Mutations in a nanobody designed against the Leptospira death-on-curing protein

The target is the death-on-curing protein from Leptospira: MSLTSIRYLSYEEILYIHKNQIEEYGGSFGIRDKSLLESAIAQPFSGFDNQEFHIGLIQKAAAYLFYLCKNHAFIDGNKRVALASALIFLDLNGVEMENQEDSLYEVTIGVADGSVSLESIIKTFEKLKL

The starting nanobody, numbered sequentially along its chain, is: QVQLQESGGGLVQAGGSLRLSCAASGSLHGFLIIGWYRQAPGKLRELVAAIFGTEYPIYADSVKGRFTISRDNAKNTVYLQMNSLKAEDTAVYYCNAILLTRTGPQKYWGQGTQVTVSS

Predicted complex (target, then binder):
Amino acid sequence: MSLTSIRYLSYEEILYIHKNQIEEYGGSFGIRDKSLLESAIAQPFSGFDNQEFHIGLIQKAAAYLFYLCKNHAFIDGNKRVALASALIFLDLNGVEMENQEDSLYEVTIGVADGSVSLESIIKTFEKLKL
Amino acid sequence: QVQLQESGGGLVQAGGSLRLSCAASGSLHGFLIIGWYRQAPGKLRELVAAIFGTEYPIYADSVKGRFTISRDNAKNTVYLQMNSLKAEDTAVYYCNAILLTRTGPQKYWGQGTQVTVSS
């Protein structure tokens, strides 16, 4: 059996990340689409026919970034929440990352505008893993 | 720039208790996560316990039911109450805080405090 279970972020924890980012750095509170938010939060542990969509901690973190950003479920702060959620997920699961927040934010902008794929996020995280 | 200082470590017999403190040099307002990691010789640093904001404690499976994390905002201090200590809990315990900036998380670490559990 696994020695550790994977620590996913809850709906409430992602809402707290969002609240923190709006309170500290500005923007409007609010959820634009609750279904899209729930869908994005579920992606890292979702699957079909006993097969997970995203296998591995890096892949699951990339899914947080990608789907929270693409689903655009908040009024404001979607990019910030997406990147923060991915990096917090990795930290809670013991994955240390090289400090490259400026470059990771540029990647996140690219996810939002459609120029960066999920696979590109995975490759970026793999290069930054310590 | 926030500085974190741990205290309360020491030598304790198995089955005993210790309370670790982490004092911050500034306000803990705005910090996303504050908590405790530990590192035993020859092992990777691992999460022990943390608080998301002010409400959401997180515990490693190995410490659930024995350790309790709490936060005193008036004192800018986070506590780790460690009960029913085992030899396996012997490690350097580090306070960690995560400030979520506009461009991502920024992590702060204390210097560590040794906890040694003797049989």

All structures and changes in binding described here come from prediction, and none has been measured.

The first design carries Tyr56Phe in CDR2, and its predicted grip on the target is tighter than that of the starting nanobody. The tyrosine lies against target Glu12 and Tyr16, whereas the phenylalanine keeps only Glu12. Shedding a hydroxyl may make the ring easier to bury, but the contacts do not clearly explain the gain. This design becomes the incumbent, the best so far and the basis for further mutation.

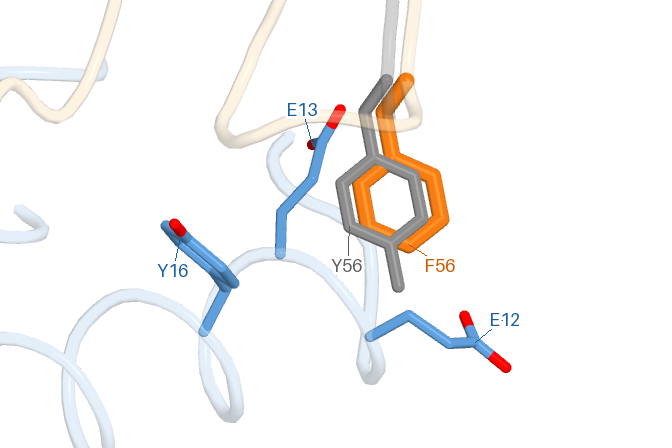
Tyr56Phe is shown with the old side chain in gray, the new one in orange, and target Glu12, Glu13 and Tyr16 in blue. The close-ups each come from a single predicted structure, whose polar contacts are dashed; a bond that most other predictions lack is treated as absent in the text.

Once Leu32Met in CDR1 and Phe52His in CDR2 are introduced, the predicted interaction weakens sharply. In the incumbent, both side chains rest on a hydrophobic patch formed by target Tyr16, Ile17 and Ile88. The mutant cannot be placed reliably on the target, so its contacts are unknown and neither mutation can be singled out.

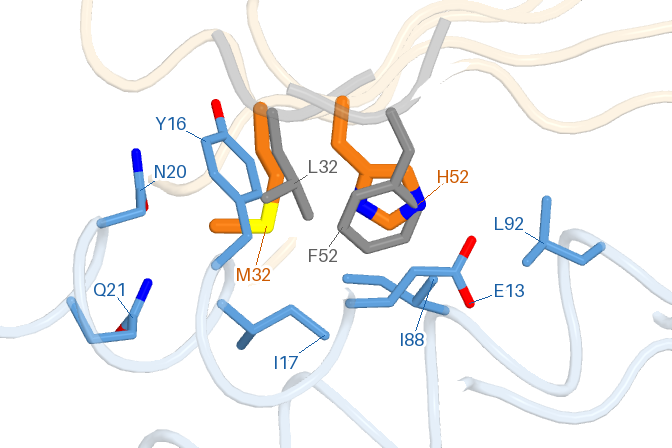
Leu32Met and Phe52His are shown near target Tyr16, Ile17 and Ile88.

For Thr54Ile in CDR2 with Arg102Asn in CDR3, predicted affinity is down. Position 54 only grazes target Tyr16 with either side chain. Binder Arg102, although close to the like charge of target Arg80, lies along target Tyr25 and hydrogen-bonds to its backbone. The shorter asparagine gives up that hold, which plausibly accounts for the loss.

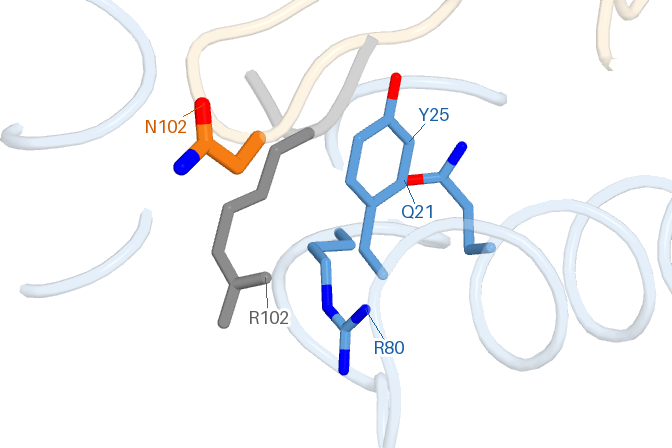
Arg102Asn is shown with target Gln21, Tyr25 and Arg80.

The design pairing Phe52Gln with Pro105His in CDR3 is expected to bind far less strongly. Both mutations put polar groups where nonpolar rings met the target, Phe52 around target Ile17 and Pro105 on target Leu87 and Ile88. Lost hydrophobic contact is a reasonable guess, but no dependable model of the complex emerges to support it.

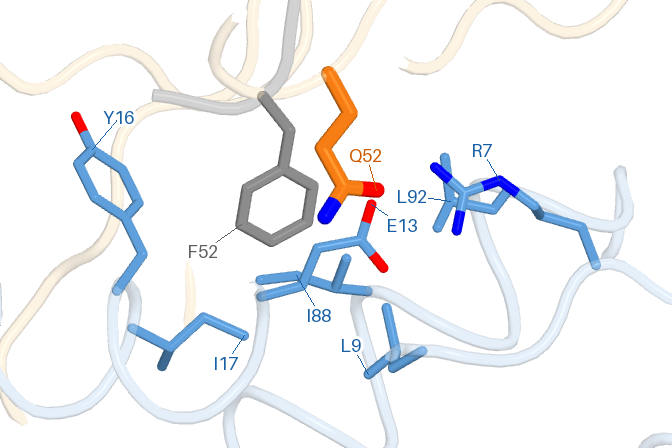
Phe52Gln is shown among target Glu13, Tyr16, Ile17 and Ile88.

With Pro105Phe and Lys107Phe, both in CDR3, the computed change in binding is an increase. The nanobody shifts on the target, and Phe105 reaches target Leu87, Met97, Gln100 and Leu104, pairing its backbone with that of Gln100. Position 107 trades salt bridges to target Asp91 and Glu96 for packing against Leu87, Asp91 and Met97 and a backbone hydrogen bond to Asn99. Burying this largely nonpolar surface appears to outweigh the lost charge pairs, although the individual contributions are unresolved. Both mutations join the incumbent.

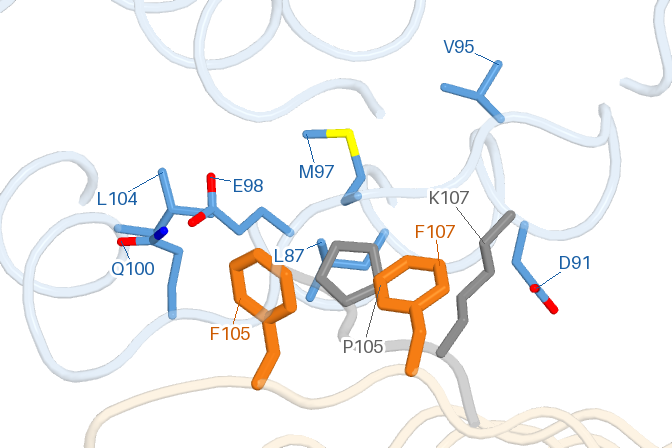
Pro105Phe and Lys107Phe are shown near target Leu87, Asp91, Met97 and Leu104, with the old binder laid onto the new pose.

The design with His29Ser in CDR1 and Ile98Asp in CDR3 has a much looser predicted grip. Serine loses the histidine's hydrogen bond to target Glu24. Binder Ile98 sits against target Leu87 and Asp91, and aspartate there gives up the leucine while bringing a negative charge next to Asp91. Repulsion is a likely contributor.

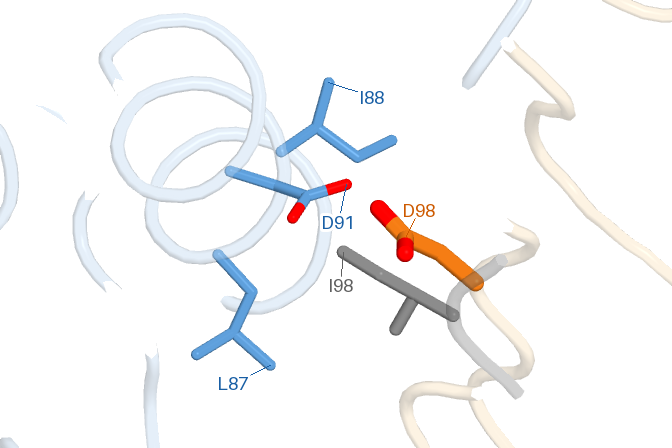
Ile98Asp is shown with target Leu87, Ile88 and Asp91.

Once Leu32Pro and Phe52Asn are introduced, the modelled interaction weakens greatly. Binder Leu32 spans target Ala84, Leu87 and Ile88, of which proline retains only Ile88. Asn52 keeps target Tyr16 but loses Glu13, Ile17, Ile88 and Leu92. A new hydrogen bond from the proline's backbone to target Tyr16 seems a poor exchange for so much packing.

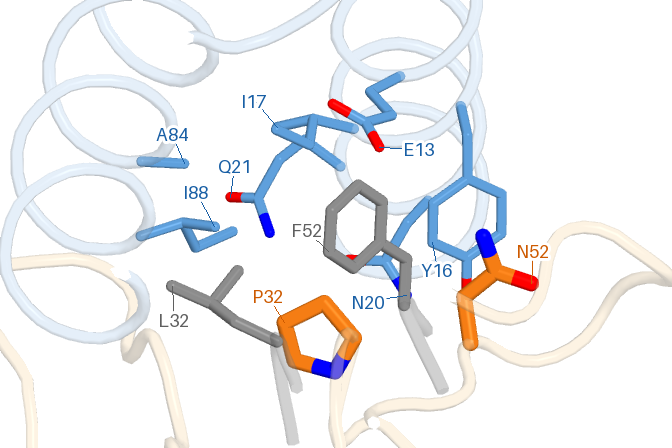
Leu32Pro and Phe52Asn are shown near target Tyr16, Ile17, Ala84 and Ile88.

For Ile58Tyr in CDR2 with Asn96Leu in CDR3, predicted affinity falls steeply. Tyrosine settles against target Arg7, which isoleucine only brushes, but leucine cannot reproduce the hydrogen bond from Asn96 to target Asp91. Depriving that carboxylate of a partner may be costly, as may the accompanying loss of packing by binder Leu32 on target Ala84 and Leu87.

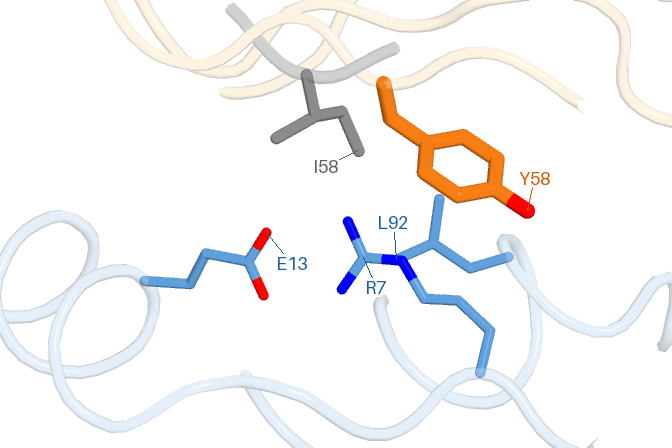
Ile58Tyr is shown with target Arg7, Glu13 and Leu92.

The design combining Phe52Lys and Phe105Tyr is predicted to bind much less strongly. Tyr105 keeps most of the phenylalanine's contacts and adds a hydrogen bond to the backbone of target Glu98. Lys52 gains a salt bridge to target Glu13 but leaves Ile17, Ile88 and Leu92. Position 52 is therefore the likelier cause, suggesting that a charge pair cannot replace nonpolar contact there.

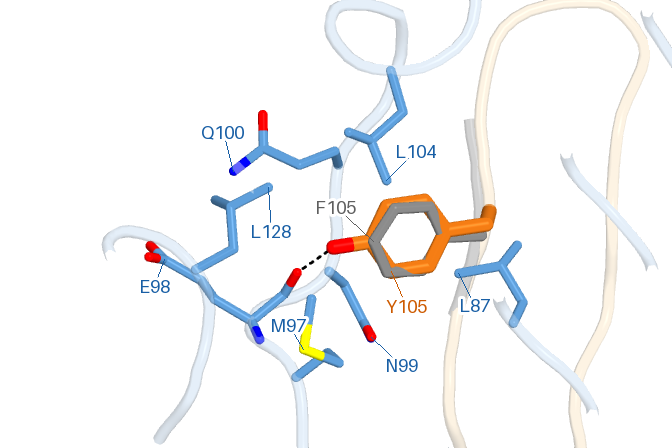
Phe105Tyr is shown among target Leu87, Met97, Glu98 and Leu104.

With Gly30Ala alone, in CDR1, the computed change in binding is a decrease. Either residue only skims target Glu24, so direct contacts explain little. Nearby binder Leu32 loses target Leu87, which may mean that the added methyl group disturbs a loop shape available to glycine.

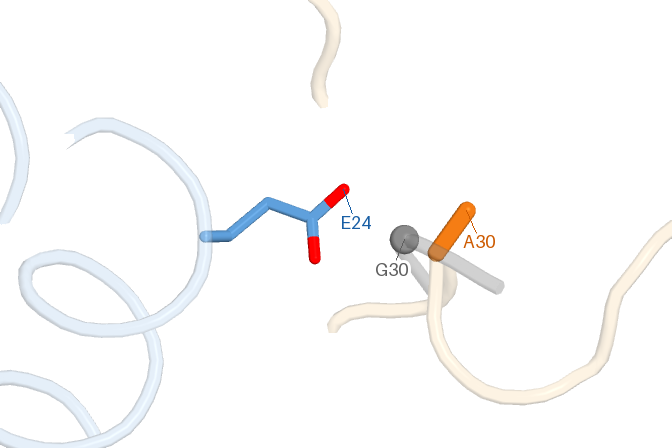
Gly30Ala is shown beside target Glu24.

The design with Phe56Trp and Phe107Leu has a far looser predicted grip. Tryptophan preserves contact with target Glu13 and Tyr16 and adds Glu12, although neighboring binder Glu55 loses its hold on Tyr16. Leu107 no longer packs against target Leu87, Asp91 or Met97. The smaller side chain may underfill this site, though a cost from the tryptophan cannot be excluded.

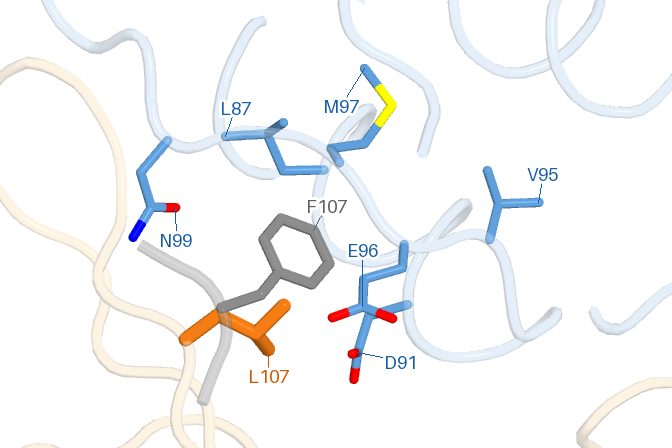
Phe107Leu is shown with target Leu87, Asp91, Met97 and Asn99.

Once Gly30Val and Leu32Ile are introduced, the predicted interaction weakens. Val30 finds no lasting contact, and Ile32 keeps target Ile88 but exchanges Ala84 and Leu87 for Asn20. Binder His29 also loses its hydrogen bond to target Glu24. Both new residues branch close to the backbone and may distort CDR1.

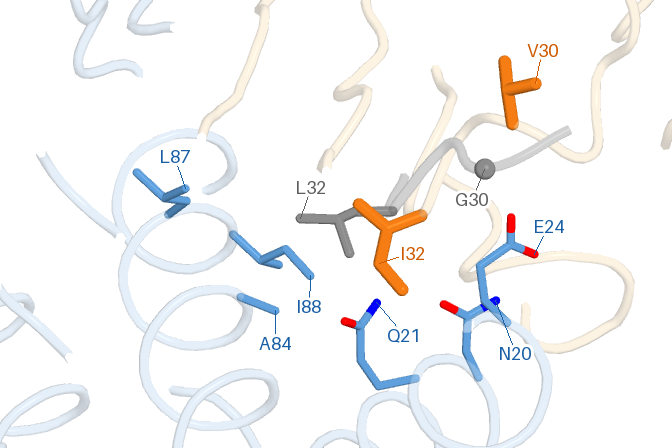
Gly30Val and Leu32Ile are shown near target Asn20, Glu24, Ala84 and Ile88.

For Ile98Gln with Gly104Ser, both in CDR3, predicted affinity is sharply down. Glutamine hydrogen-bonds to the backbone of target Leu87 instead of packing against that residue, and binder Leu32 and Phe107 lose it too. Ser104 touches target Glu101 but lacks the glycine's backbone hydrogen bond to it. Uncovering Leu87 and losing this bond could both contribute.

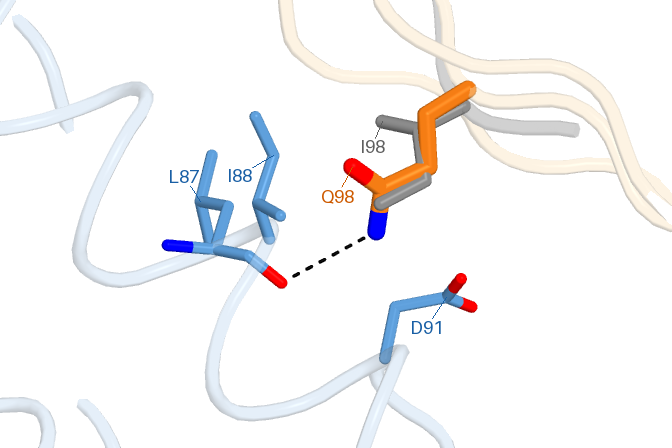
Ile98Gln is shown with target Leu87, Ile88 and Asp91.

The design carrying Thr54Arg and Phe107Asp is expected to bind far less strongly. Arginine forfeits the threonine's hydrogen bonds to target Tyr16. Aspartate removes the ring that covered target Leu87 and Met97 and sets a like charge beside target Asp91. The nanobody shifts position, consistent with a loss of anchoring in both loops.

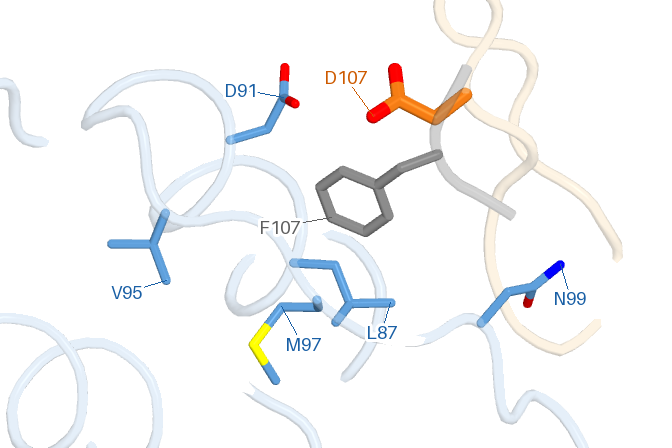
Phe107Asp is shown with target Leu87, Asp91 and Met97.

With Ile58Glu and Arg102Trp, the computed change in binding is a large decrease. The local contacts do not explain it, since Glu58 gains a salt bridge to target Arg7 and Trp102 lies on target Tyr25 as arginine did. The cost may arise elsewhere, as binder Thr54 loses its hydrogen bonds to target Tyr16 and binder Leu32 leaves target Leu87.

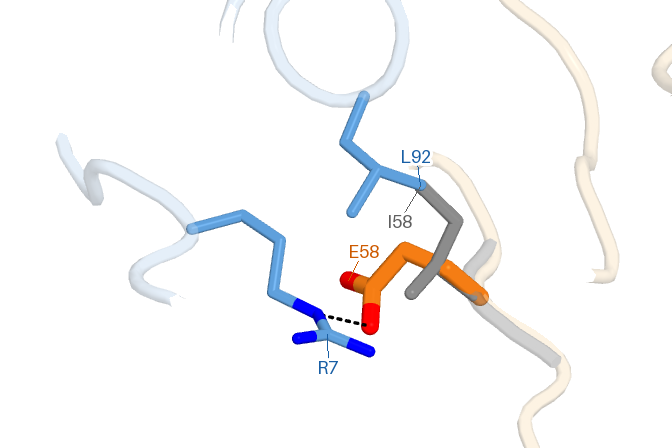
Ile58Glu is shown near target Arg7 and Leu92, with the old binder laid onto the new pose.

The design with Phe52Leu and Gly104Asp has a tighter predicted grip than the incumbent. Leucine gives up target Ile17 and Leu92 but retains Glu13, Tyr16 and Ile88, suggesting that position 52 needs hydrophobicity more than an aromatic ring. Asp104 replaces the glycine's backbone bond to target Glu101 with a hydrogen bond to target Asn99. Either mutation could supply the gain, and both pass into the new incumbent.

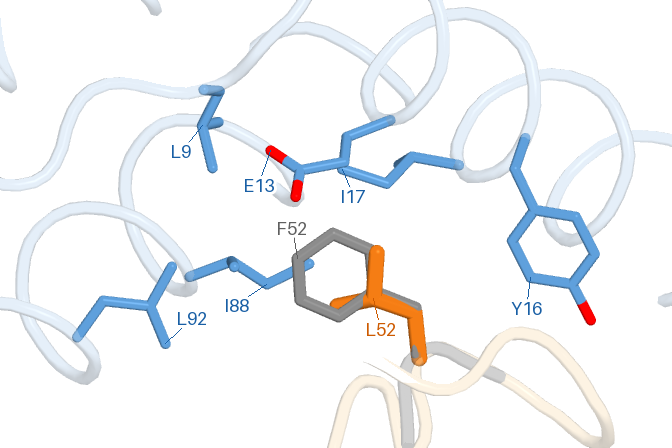
Phe52Leu is shown among target Glu13, Tyr16, Ile17 and Ile88.

Once Arg102Tyr and Phe105Leu are introduced, the predicted interaction persists at about the same strength. Tyr102 packs against target Tyr25, Arg80 and Tyr105, where arginine offered a backbone hydrogen bond to Arg80. Leu105 keeps target Leu87 and Leu104 but loses Met97, Glu98 and Asn99. Gains and losses may cancel, and the incumbent is retained.

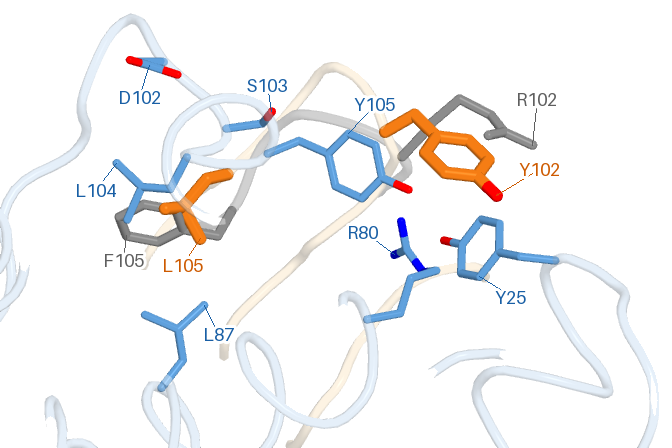
Arg102Tyr and Phe105Leu are shown near target Tyr25, Arg80, Leu87 and Leu104.

For Leu32Lys alone, predicted affinity is down. Lysine forms a salt bridge with target Glu24 and still touches Ile88, but it abandons Ala84 and Leu87. The new charge pair apparently does not repay the lost hydrophobic packing, and the mutation is not kept.

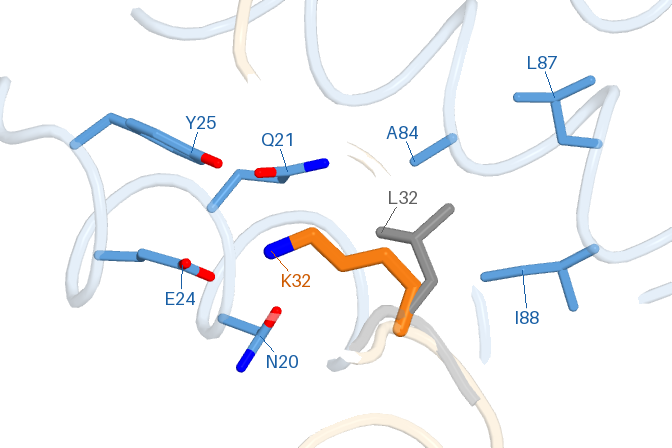
Leu32Lys is shown with target Glu24, Ala84, Leu87 and Ile88.

The best design overall carries Phe52Leu, Tyr56Phe, Gly104Asp, Pro105Phe and Lys107Phe. It is predicted to bind far better than the starting nanobody, and its interface is modelled with confidence.

Its sequence is: QVQLQESGGGLVQAGGSLRLSCAASGSLHGFLIIGWYRQAPGKLRELVAAILGTEFPIYADSVKGRFTISRDNAKNTVYLQMNSLKAEDTAVYYCNAILLTRTDFQFYWGQGTQVTVSS

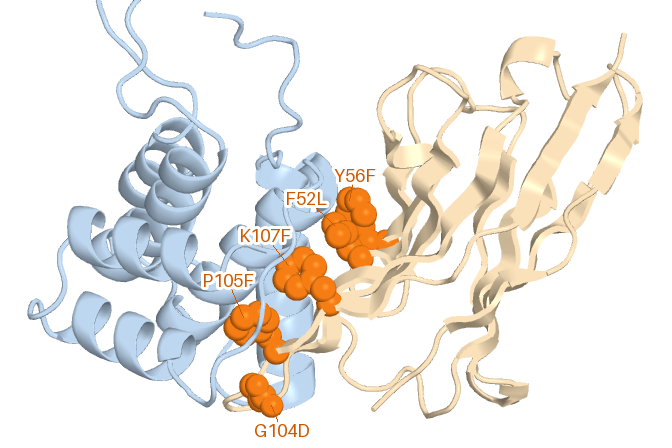
The final complex is shown with the target in pale blue, the binder in pale orange, and the mutated side chains as orange spheres.

The predictions favor a binder that covers the target's nonpolar helical surface at Ala84, Leu87 and Ile88 and extends to Met97 and Leu104. Binder Leu32, Ile98, Phe105 and Phe107 carry much of this contact. Position 107 does best with phenylalanine, whereas position 105 also accepts leucine, at least alongside Tyr102. Beside target Tyr16, the favored residues are leucine or phenylalanine at binder position 52 and phenylalanine at 56. The favored design also keeps polar contacts, from binder His29 to target Glu24, Thr54 to target Tyr16, Tyr37 and Asn96 to target Asp91, and Asp104 to target Asn99.

The predictions disfavor polar or charged side chains at binder position 52, acidic ones at 98 or 107 beside target Asp91, and salt bridges gained at the expense of hydrophobic packing. Every design that replaces binder Gly30 or Leu32 also fares worse, even when the new residue is nonpolar. Only Tyr56Phe, Gly30Ala and Leu32Lys are tested alone, so the other preferences are inferences from paired mutations and modelled contacts.